The target was a DUF6876 domain-containing protein from Chryseobacterium sp., possibly a single domain of a longer chain. Its site comprised an aromatic-rich strand and adjoining loop, from Tyr22 to Phe26, and a helical surface that included Phe44, Asp48, Cys49, Ser52 and Leu55 in the sequence given here.

Target sequence: MKNPGISANEFYNHLSGTEQYYTYFFGFVFTDGVKIIAEEEQCFWLIDCIVSYQLSEKFRQEEFQVWKLERVKETQFRLTATDGNNKVLATQDIPFSDFFFNEFTIWKEGNVLLLPIEH

The binder was a nanobody, numbered sequentially along its chain. Every structure and outcome described here was computed, and none was measured.

Starting sequence: QVQLQESGGGLVQAGGSLKLSCTASGLTPSARLMGWFRQIARKKREFVASILLSTGFLNYLDSVKGRFIISRDDAKNTLYLQMNSLKPEDTAVYYCAALARLDDGDVNYYRDYWGQGTQVTVSS

Computed backbone of the complex, before any changes:
Amino acid sequence: MKNPGISANEFYNHLSGTEQYYTYFFGFVFTDGVKIIAEEEQCFWLIDCIVSYQLSEKFRQEEFQVWKLERVKETQFRLTATDGNNKVLATQDIPFSDFFFNEFTIWKEGNVLLLPIEH
Amino acid sequence: QVQLQESGGGLVQAGGSLKLSCTASGLTPSARLMGWFRQIARKKREFVASILLSTGFLNYLDSVKGRFIISRDDAKNTLYLQMNSLKPEDTAVYYCAALARLDDGDVNYYRDYWGQGTQVTVSS
Repeated sequence: MKNPGISANEFYNHLSGTEQYYTYFFGFVFTDGVKIIAEEEQCFWLIDCIVSYQLSEKFRQEEFQVWKLERVKETQFRLTATDGNNKVLATQDIPFSDFFFNEFTIWKEGNVLLLPIEH
Repeated sequence: QVQLQESGGGLVQAGGSLKLSCTASGLTPSARLMGWFRQIARKKREFVASILLSTGFLNYLDSVKGRFIISRDDAKNTLYLQMNSLKPEDTAVYYCAALARLDDGDVNYYRDYWGQGTQVTVSS
């Protein structure tokens, strides 16, 4: 059974590679692992949020981004983007979500959204 | 069939205001994100503002933040862009766009839809 004390990445650690890519907005694609978690955990809203930042050229030119969703308390979350070198690119408070796990990390690498383990 | 139609463009003096409208048909229930883009003099389209439909999150191009206000009327399937304190550099064709998630049998996918554009001209 799922345990919110572990990350979504840890729970889904068997999703270590992708066989195909799925089309998204503005030439972005995402992997099997991203698709499966977004469907199972009903969190396409998170994918939508990440891509909404990429509409800005300032963000899109950052080739590598680490997006981390973290529970602050109860139903409140914080979404943080970094460049992989601890430079914070964005922080967004999420005042309410029923996301099950305490954290979930997605990478943006070029035009691809993927799980860290799928790299 | 998804169709987006912009209106409300025109000629306005610097410092003035305009309100753009984008009426969507055939888009609900699939829409995830709606937004405004603009194209200046055959340059690459640039992002202006967006609203994420699941959360209500708003995002703005830095140069328009505080001057432009995106909003939506769900009952009318209409997206708005209130443009205040307009500057000559805001002169462009403004496009409405929508991102939808479609279910095509065994595979879900995303598709973007675009309107035909409305001209905004800001004179000094």

In the starting model, binder CDR3 lay along the target strand, while CDR1 and CDR2 faced the helical surface. Each variant was compared with the reference, the best design up to that point.

Changing arginine 32 to asparagine and leucine 33 to isoleucine, both in CDR1, was computed to be favorable. Arg32 had packed on target Phe44 and formed a salt bridge with target Asp48, whereas Asn32 hydrogen-bonded to that aspartate. Leu33 had only grazed the target, but Ile33 rested against target Ser52. The salt bridge thus appeared dispensable, although neither substitution could be credited alone. This variant became the reference.

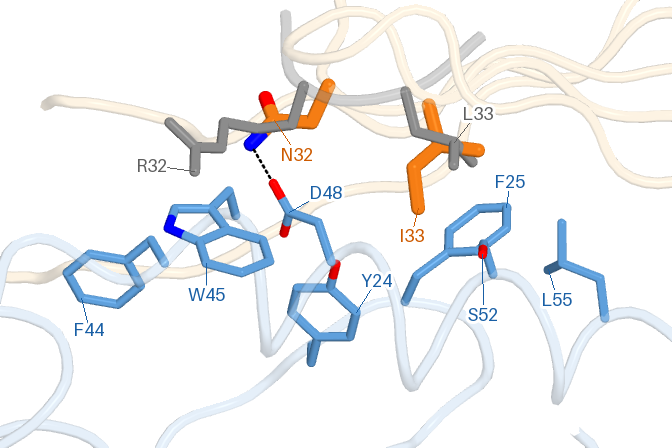
Arginine 32 to asparagine and leucine 33 to isoleucine near target Phe44, Asp48 and Ser52, with old side chains gray, new ones orange and target residues blue. Here and below, any dashes link polar atoms that lie close in one sampled model; the discussion ignores those that don't recur across predictions.

Aspartate 112 to tryptophan, in CDR3, was computed to be strongly unfavorable. The aspartate had made little contact, and the indole packed on target Phe26 and Leu55. Binder framework residue Phe37 lost those same partners, suggesting that the bulky ring displaced existing packing.

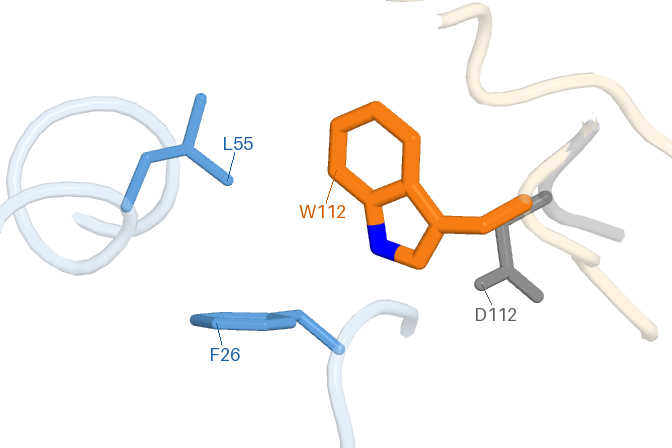
Aspartate 112 to tryptophan beside target Phe26 and Leu55, with the old binder laid onto the new pose.

Tyrosine 109 to isoleucine with aspartate 112 to glutamate, both in CDR3, was computed to be neutral. Neither side chain at position 109 touched the target consistently. Glu112 reached target Phe26, packing on it and hydrogen-bonding to its backbone, without any net predicted benefit.

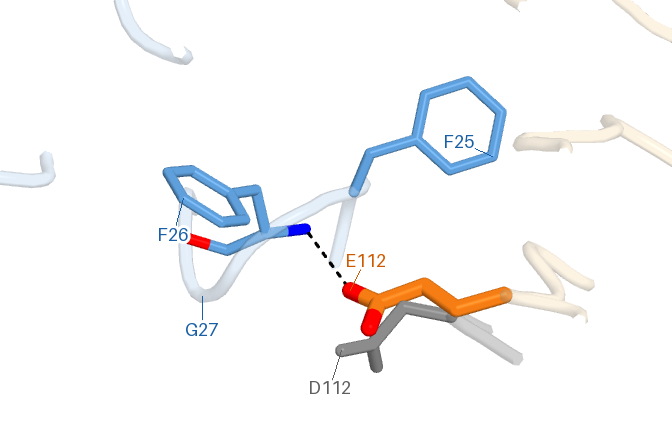
Aspartate 112 to glutamate near target Phe25, Phe26 and Gly27.

On its own, tyrosine 109 to isoleucine also made little computed difference. The position again lacked a steady contact, which probably explained its tolerance in this reference. Neither neutral variant was retained.

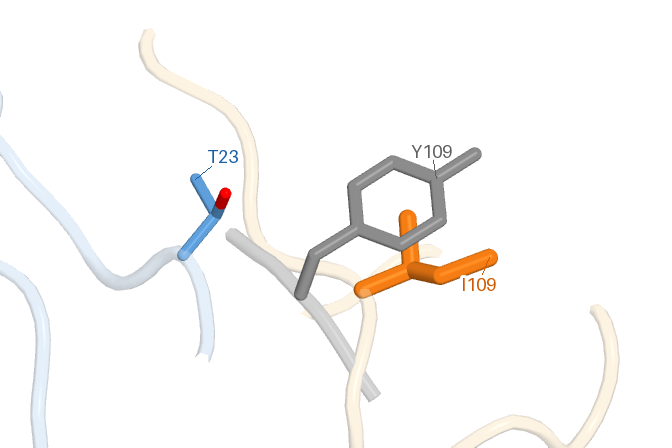
Tyrosine 109 to isoleucine near target Thr23.

Alanine 100 to phenylalanine, in CDR3, was computed to be favorable and was carried forward. Alanine had made no steady contact, and the new ring only brushed target Phe25, so the benefit was probably indirect. Binder Ile33 moved from target Ser52 onto Phe25 and Phe26, binder Phe57 gained target Ser52, and binder Phe37 lost contacts. In this new reference, binder Tyr109 also lay firmly against the target strand.

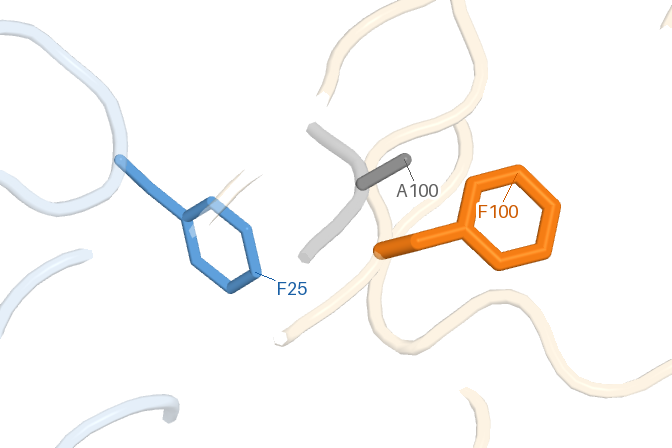
Alanine 100 to phenylalanine beside target Phe25.

The CDR3 pair leucine 99 to asparagine and aspartate 106 to asparagine was computed to be markedly unfavorable. Leu99 had packed on target Phe25 and Phe26, but Asn99 kept only Phe25. Position 106 lost its faint contact with target Tyr22, and the pose shifted. A polar amide plausibly suited the aromatic patch less well than leucine, though the two effects were not separated.

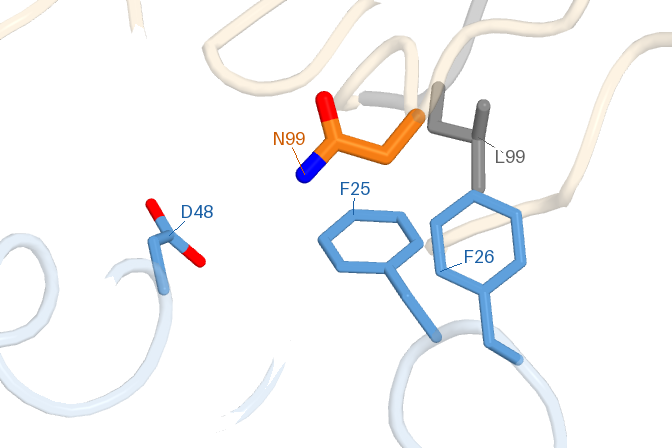
Leucine 99 to asparagine near target Phe25, Phe26 and Asp48.

Valine 107 to serine with tyrosine 109 to threonine, also in CDR3, gave a strongly unfavorable computed result. In the reference, both residues formed backbone hydrogen bonds with target Thr23. Tyr109 also packed among target Tyr22, Tyr24, Phe30, Lys35 and Phe44 and hydrogen-bonded to target Glu39. Neither replacement held a steady contact, and the binder shifted. The small polar side chains probably could not anchor the loop against the strand.

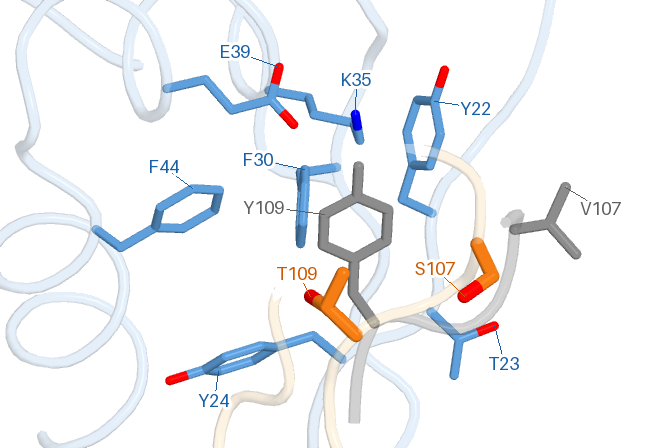
Valine 107 to serine and tyrosine 109 to threonine among target Tyr22, Thr23, Tyr24, Phe30, Glu39 and Phe44.

Asparagine 59 to lysine in CDR2, combined with arginine 101 to aspartate in CDR3, was computed to be highly unfavorable. Lys59 traded a hydrogen bond to the backbone of target Ser52 for one to target Tyr53, and packed on both residues. Arg101 had lain against target Tyr24 and Phe44, but Asp101 made no steady contact, and the pose moved. Arginine's long chain and flat cationic group suit aromatic surfaces, which a short carboxylate may have been unable to exploit.

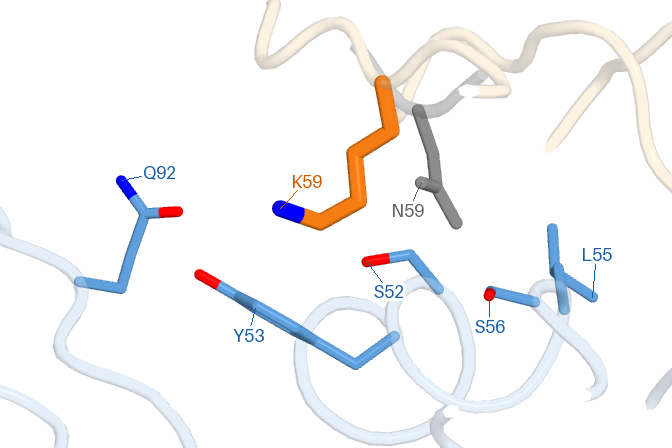
Asparagine 59 to lysine near target Ser52 and Tyr53.

Substituting tyrosine 109 to isoleucine together with tyrosine 110 to threonine was computed to be very unfavorable. Ile109 retained none of the tyrosine's contacts. Thr110 still packed on target Tyr24 and Phe25 but lost Thr23, and binder Val107 lost its backbone pairing with that threonine. Isoleucine 109 had been tolerated before the tyrosine engaged the target, so its cost may have depended on the reference, although Thr110 could also have contributed.

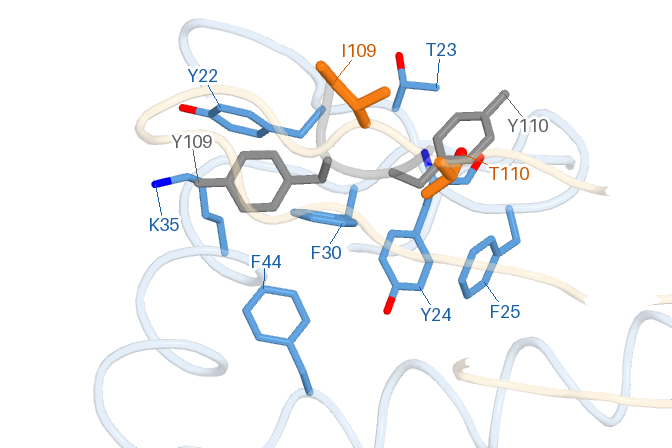
Tyrosine 109 to isoleucine and tyrosine 110 to threonine near target Thr23, Tyr24, Phe25 and Phe30.

For phenylalanine 100 to proline with tyrosine 109 to phenylalanine, the computed effect was sharply unfavorable. Neither new residue contacted the target steadily, and a new salt bridge between binder Asp62 and target Lys58 did not compensate. Phe109 lacked the hydroxyl suited to bonding target Glu39, while proline removed the ring associated with the earlier gain and constrained the backbone. Either could have dislodged the loop.

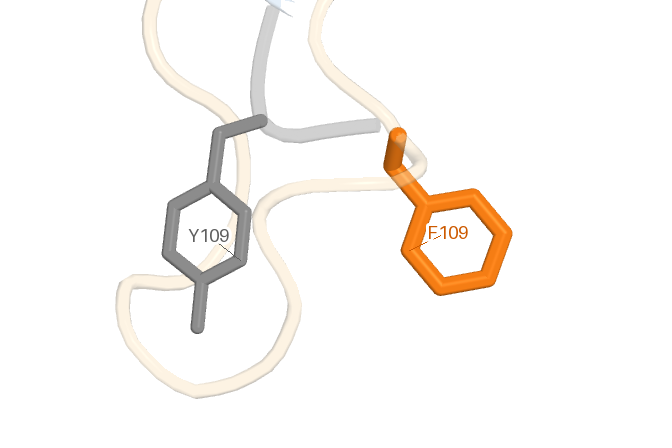
Tyrosine 109 to phenylalanine, with the old binder laid onto the new pose and no target residue close enough to be drawn.

Valine 107 to isoleucine and tyrosine 109 to proline were together computed to be strongly unfavorable. Ile107 packed on target Tyr22 and Pro109 only skimmed target Thr23, with the backbone hydrogen bonds of both positions gone. Proline has neither an amide hydrogen nor an aromatic ring, so it was probably ill suited to both the strand pairing and the packing.

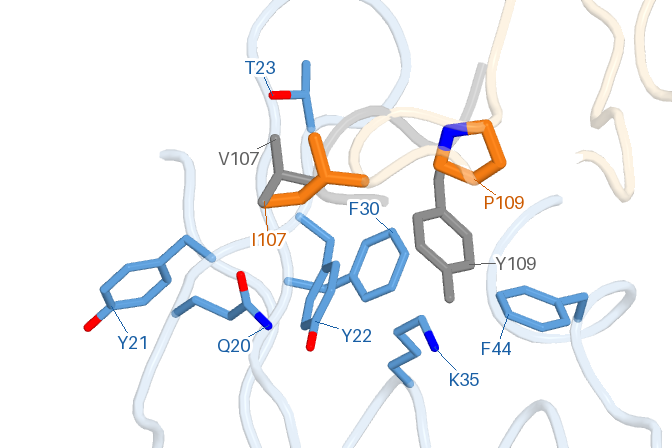
Valine 107 to isoleucine and tyrosine 109 to proline near target Tyr22, Thr23, Phe30 and Phe44.

Phenylalanine 57 to tyrosine in CDR2, with asparagine 108 to proline in CDR3, produced a large unfavorable change in the computation. Phe57 had packed on target Ser52 and Tyr53, whereas Tyr57 lay against target Gln92. Pro108 exchanged a hydrogen bond to target Thr23 for glancing contacts, and the pose shifted. A proline within the segment paired to the target strand was a plausible cause, but the added hydroxyl could not be excluded.

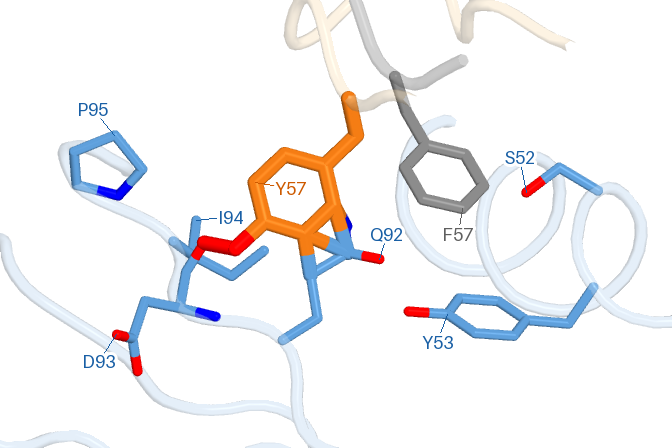
Phenylalanine 57 to tyrosine near target Ser52, Tyr53 and Gln92.

The combination of isoleucine 33 to leucine and arginine 101 to glutamate was computed to be markedly unfavorable. Leu33 kept target Phe25 but exchanged Phe26 for Ser52 and Leu55. Glu101, like Asp101, lost the packing on target Tyr24 and Phe44, and binder residues 107 and 108 lost hydrogen bonds to target Thr23. An acid therefore seemed a poor fit at position 101, although none was tested alone.

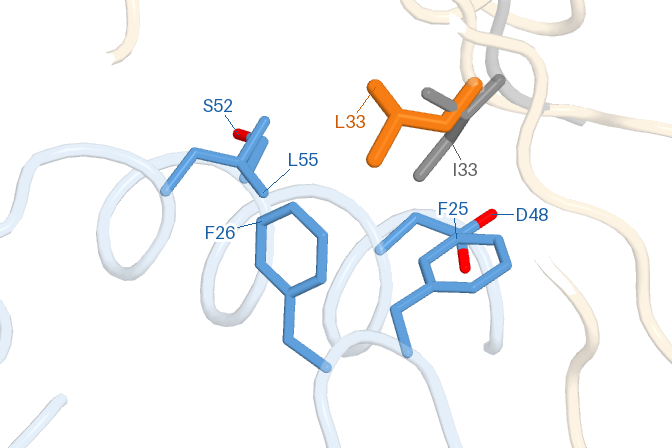
Isoleucine 33 to leucine near target Phe25, Phe26, Ser52 and Leu55.

Leucine 52 to phenylalanine in CDR2, with leucine 99 to arginine, was computed to be severely unfavorable. The leucines had packed on target Asp48 and Cys49 and on target Phe25 and Phe26, respectively. No reliable binding arrangement was predicted for the variant, so its contacts could not explain the result.

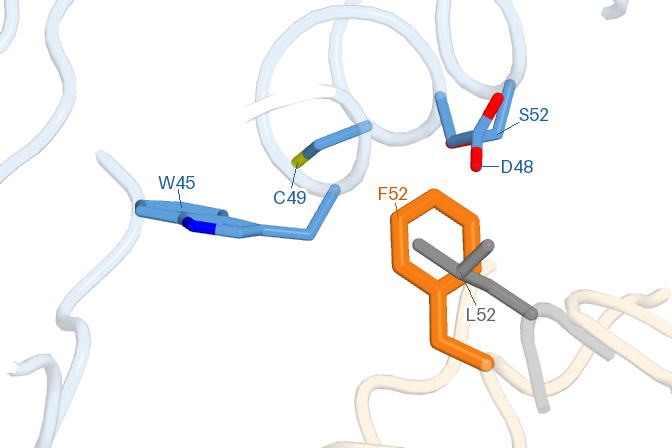
Leucine 52 to phenylalanine near target Trp45, Asp48, Cys49 and Ser52.

Leucine 52 to valine with leucine 99 to phenylalanine was computed to be favorable, and this variant became the reference. Both positions kept their partners, while binder Ile33 gained packing on target Asp48 and binder Thr55 on target Cys49. The smaller valine may have let neighboring residues approach the helix, and Phe99 may have complemented target Phe25 and Phe26, but their contributions were not separated.

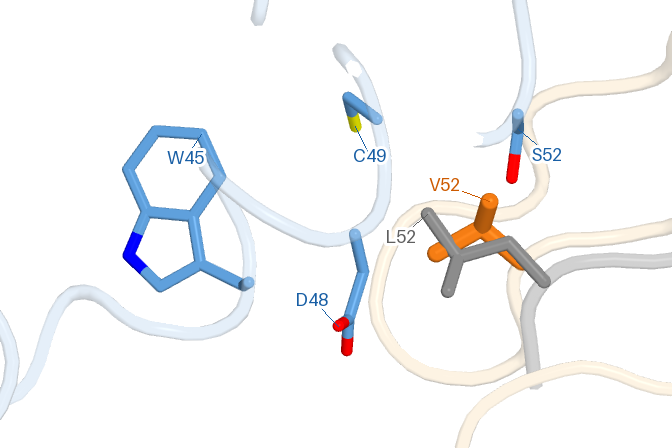
Leucine 52 to valine near target Trp45, Asp48, Cys49 and Ser52.

Phenylalanine 99 to arginine, made alone, was computed to be strongly unfavorable. Arg99 packed on target Tyr24 and Phe25 but gave up Phe26. The pose shifted, with binder Ile33 also losing target Phe26 and binder Arg101 losing target Tyr24. Together with the asparagine variant, this suggested that position 99 needed a nonpolar side chain.

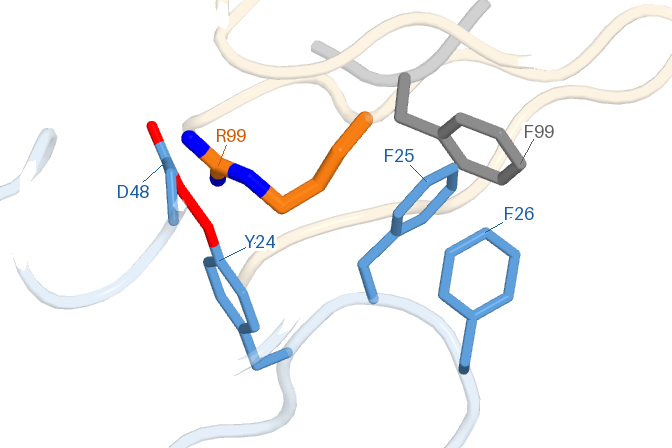
Phenylalanine 99 to arginine near target Tyr24, Phe25, Phe26 and Asp48.

The best design overall carried Asn32, Ile33, Val52, Phe99 and Phe100. It was computed to be far more favorable than the start, and its interface was predicted with confidence.

Final sequence: QVQLQESGGGLVQAGGSLKLSCTASGLTPSANIMGWFRQIARKKREFVASIVLSTGFLNYLDSVKGRFIISRDDAKNTLYLQMNSLKPEDTAVYYCAAFFRLDDGDVNYYRDYWGQGTQVTVSS

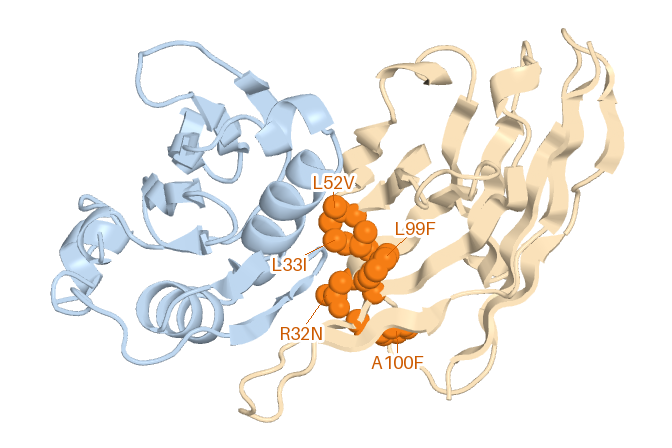
The final complex, with the target pale blue, the binder pale orange and side chains that differ from the start as orange spheres.

The predictions favored a binder whose CDR3 paired with target Thr23 through Val107, Asn108 and Tyr109, with Tyr109 packed among the target's aromatic residues and hydrogen-bonded to Glu39. Binder Arg101 and Tyr110 covered the adjacent aromatic surface. Target Phe25 and Phe26 were best met by nonpolar side chains at binder positions 33 and 99, with Phe100 apparently helping indirectly. Along the helix, the models favored a compact aliphatic residue at binder position 52, alongside Phe57 and a hydrogen-bonding Asn59, and did not require a salt bridge to target Asp48. They disfavored tryptophan at binder position 112 and arginine at 99. On the weaker evidence of paired substitutions, they also argued against asparagine at 99, acids at 101, prolines at 100, 108 or 109, and replacing Tyr109 once it had engaged the target.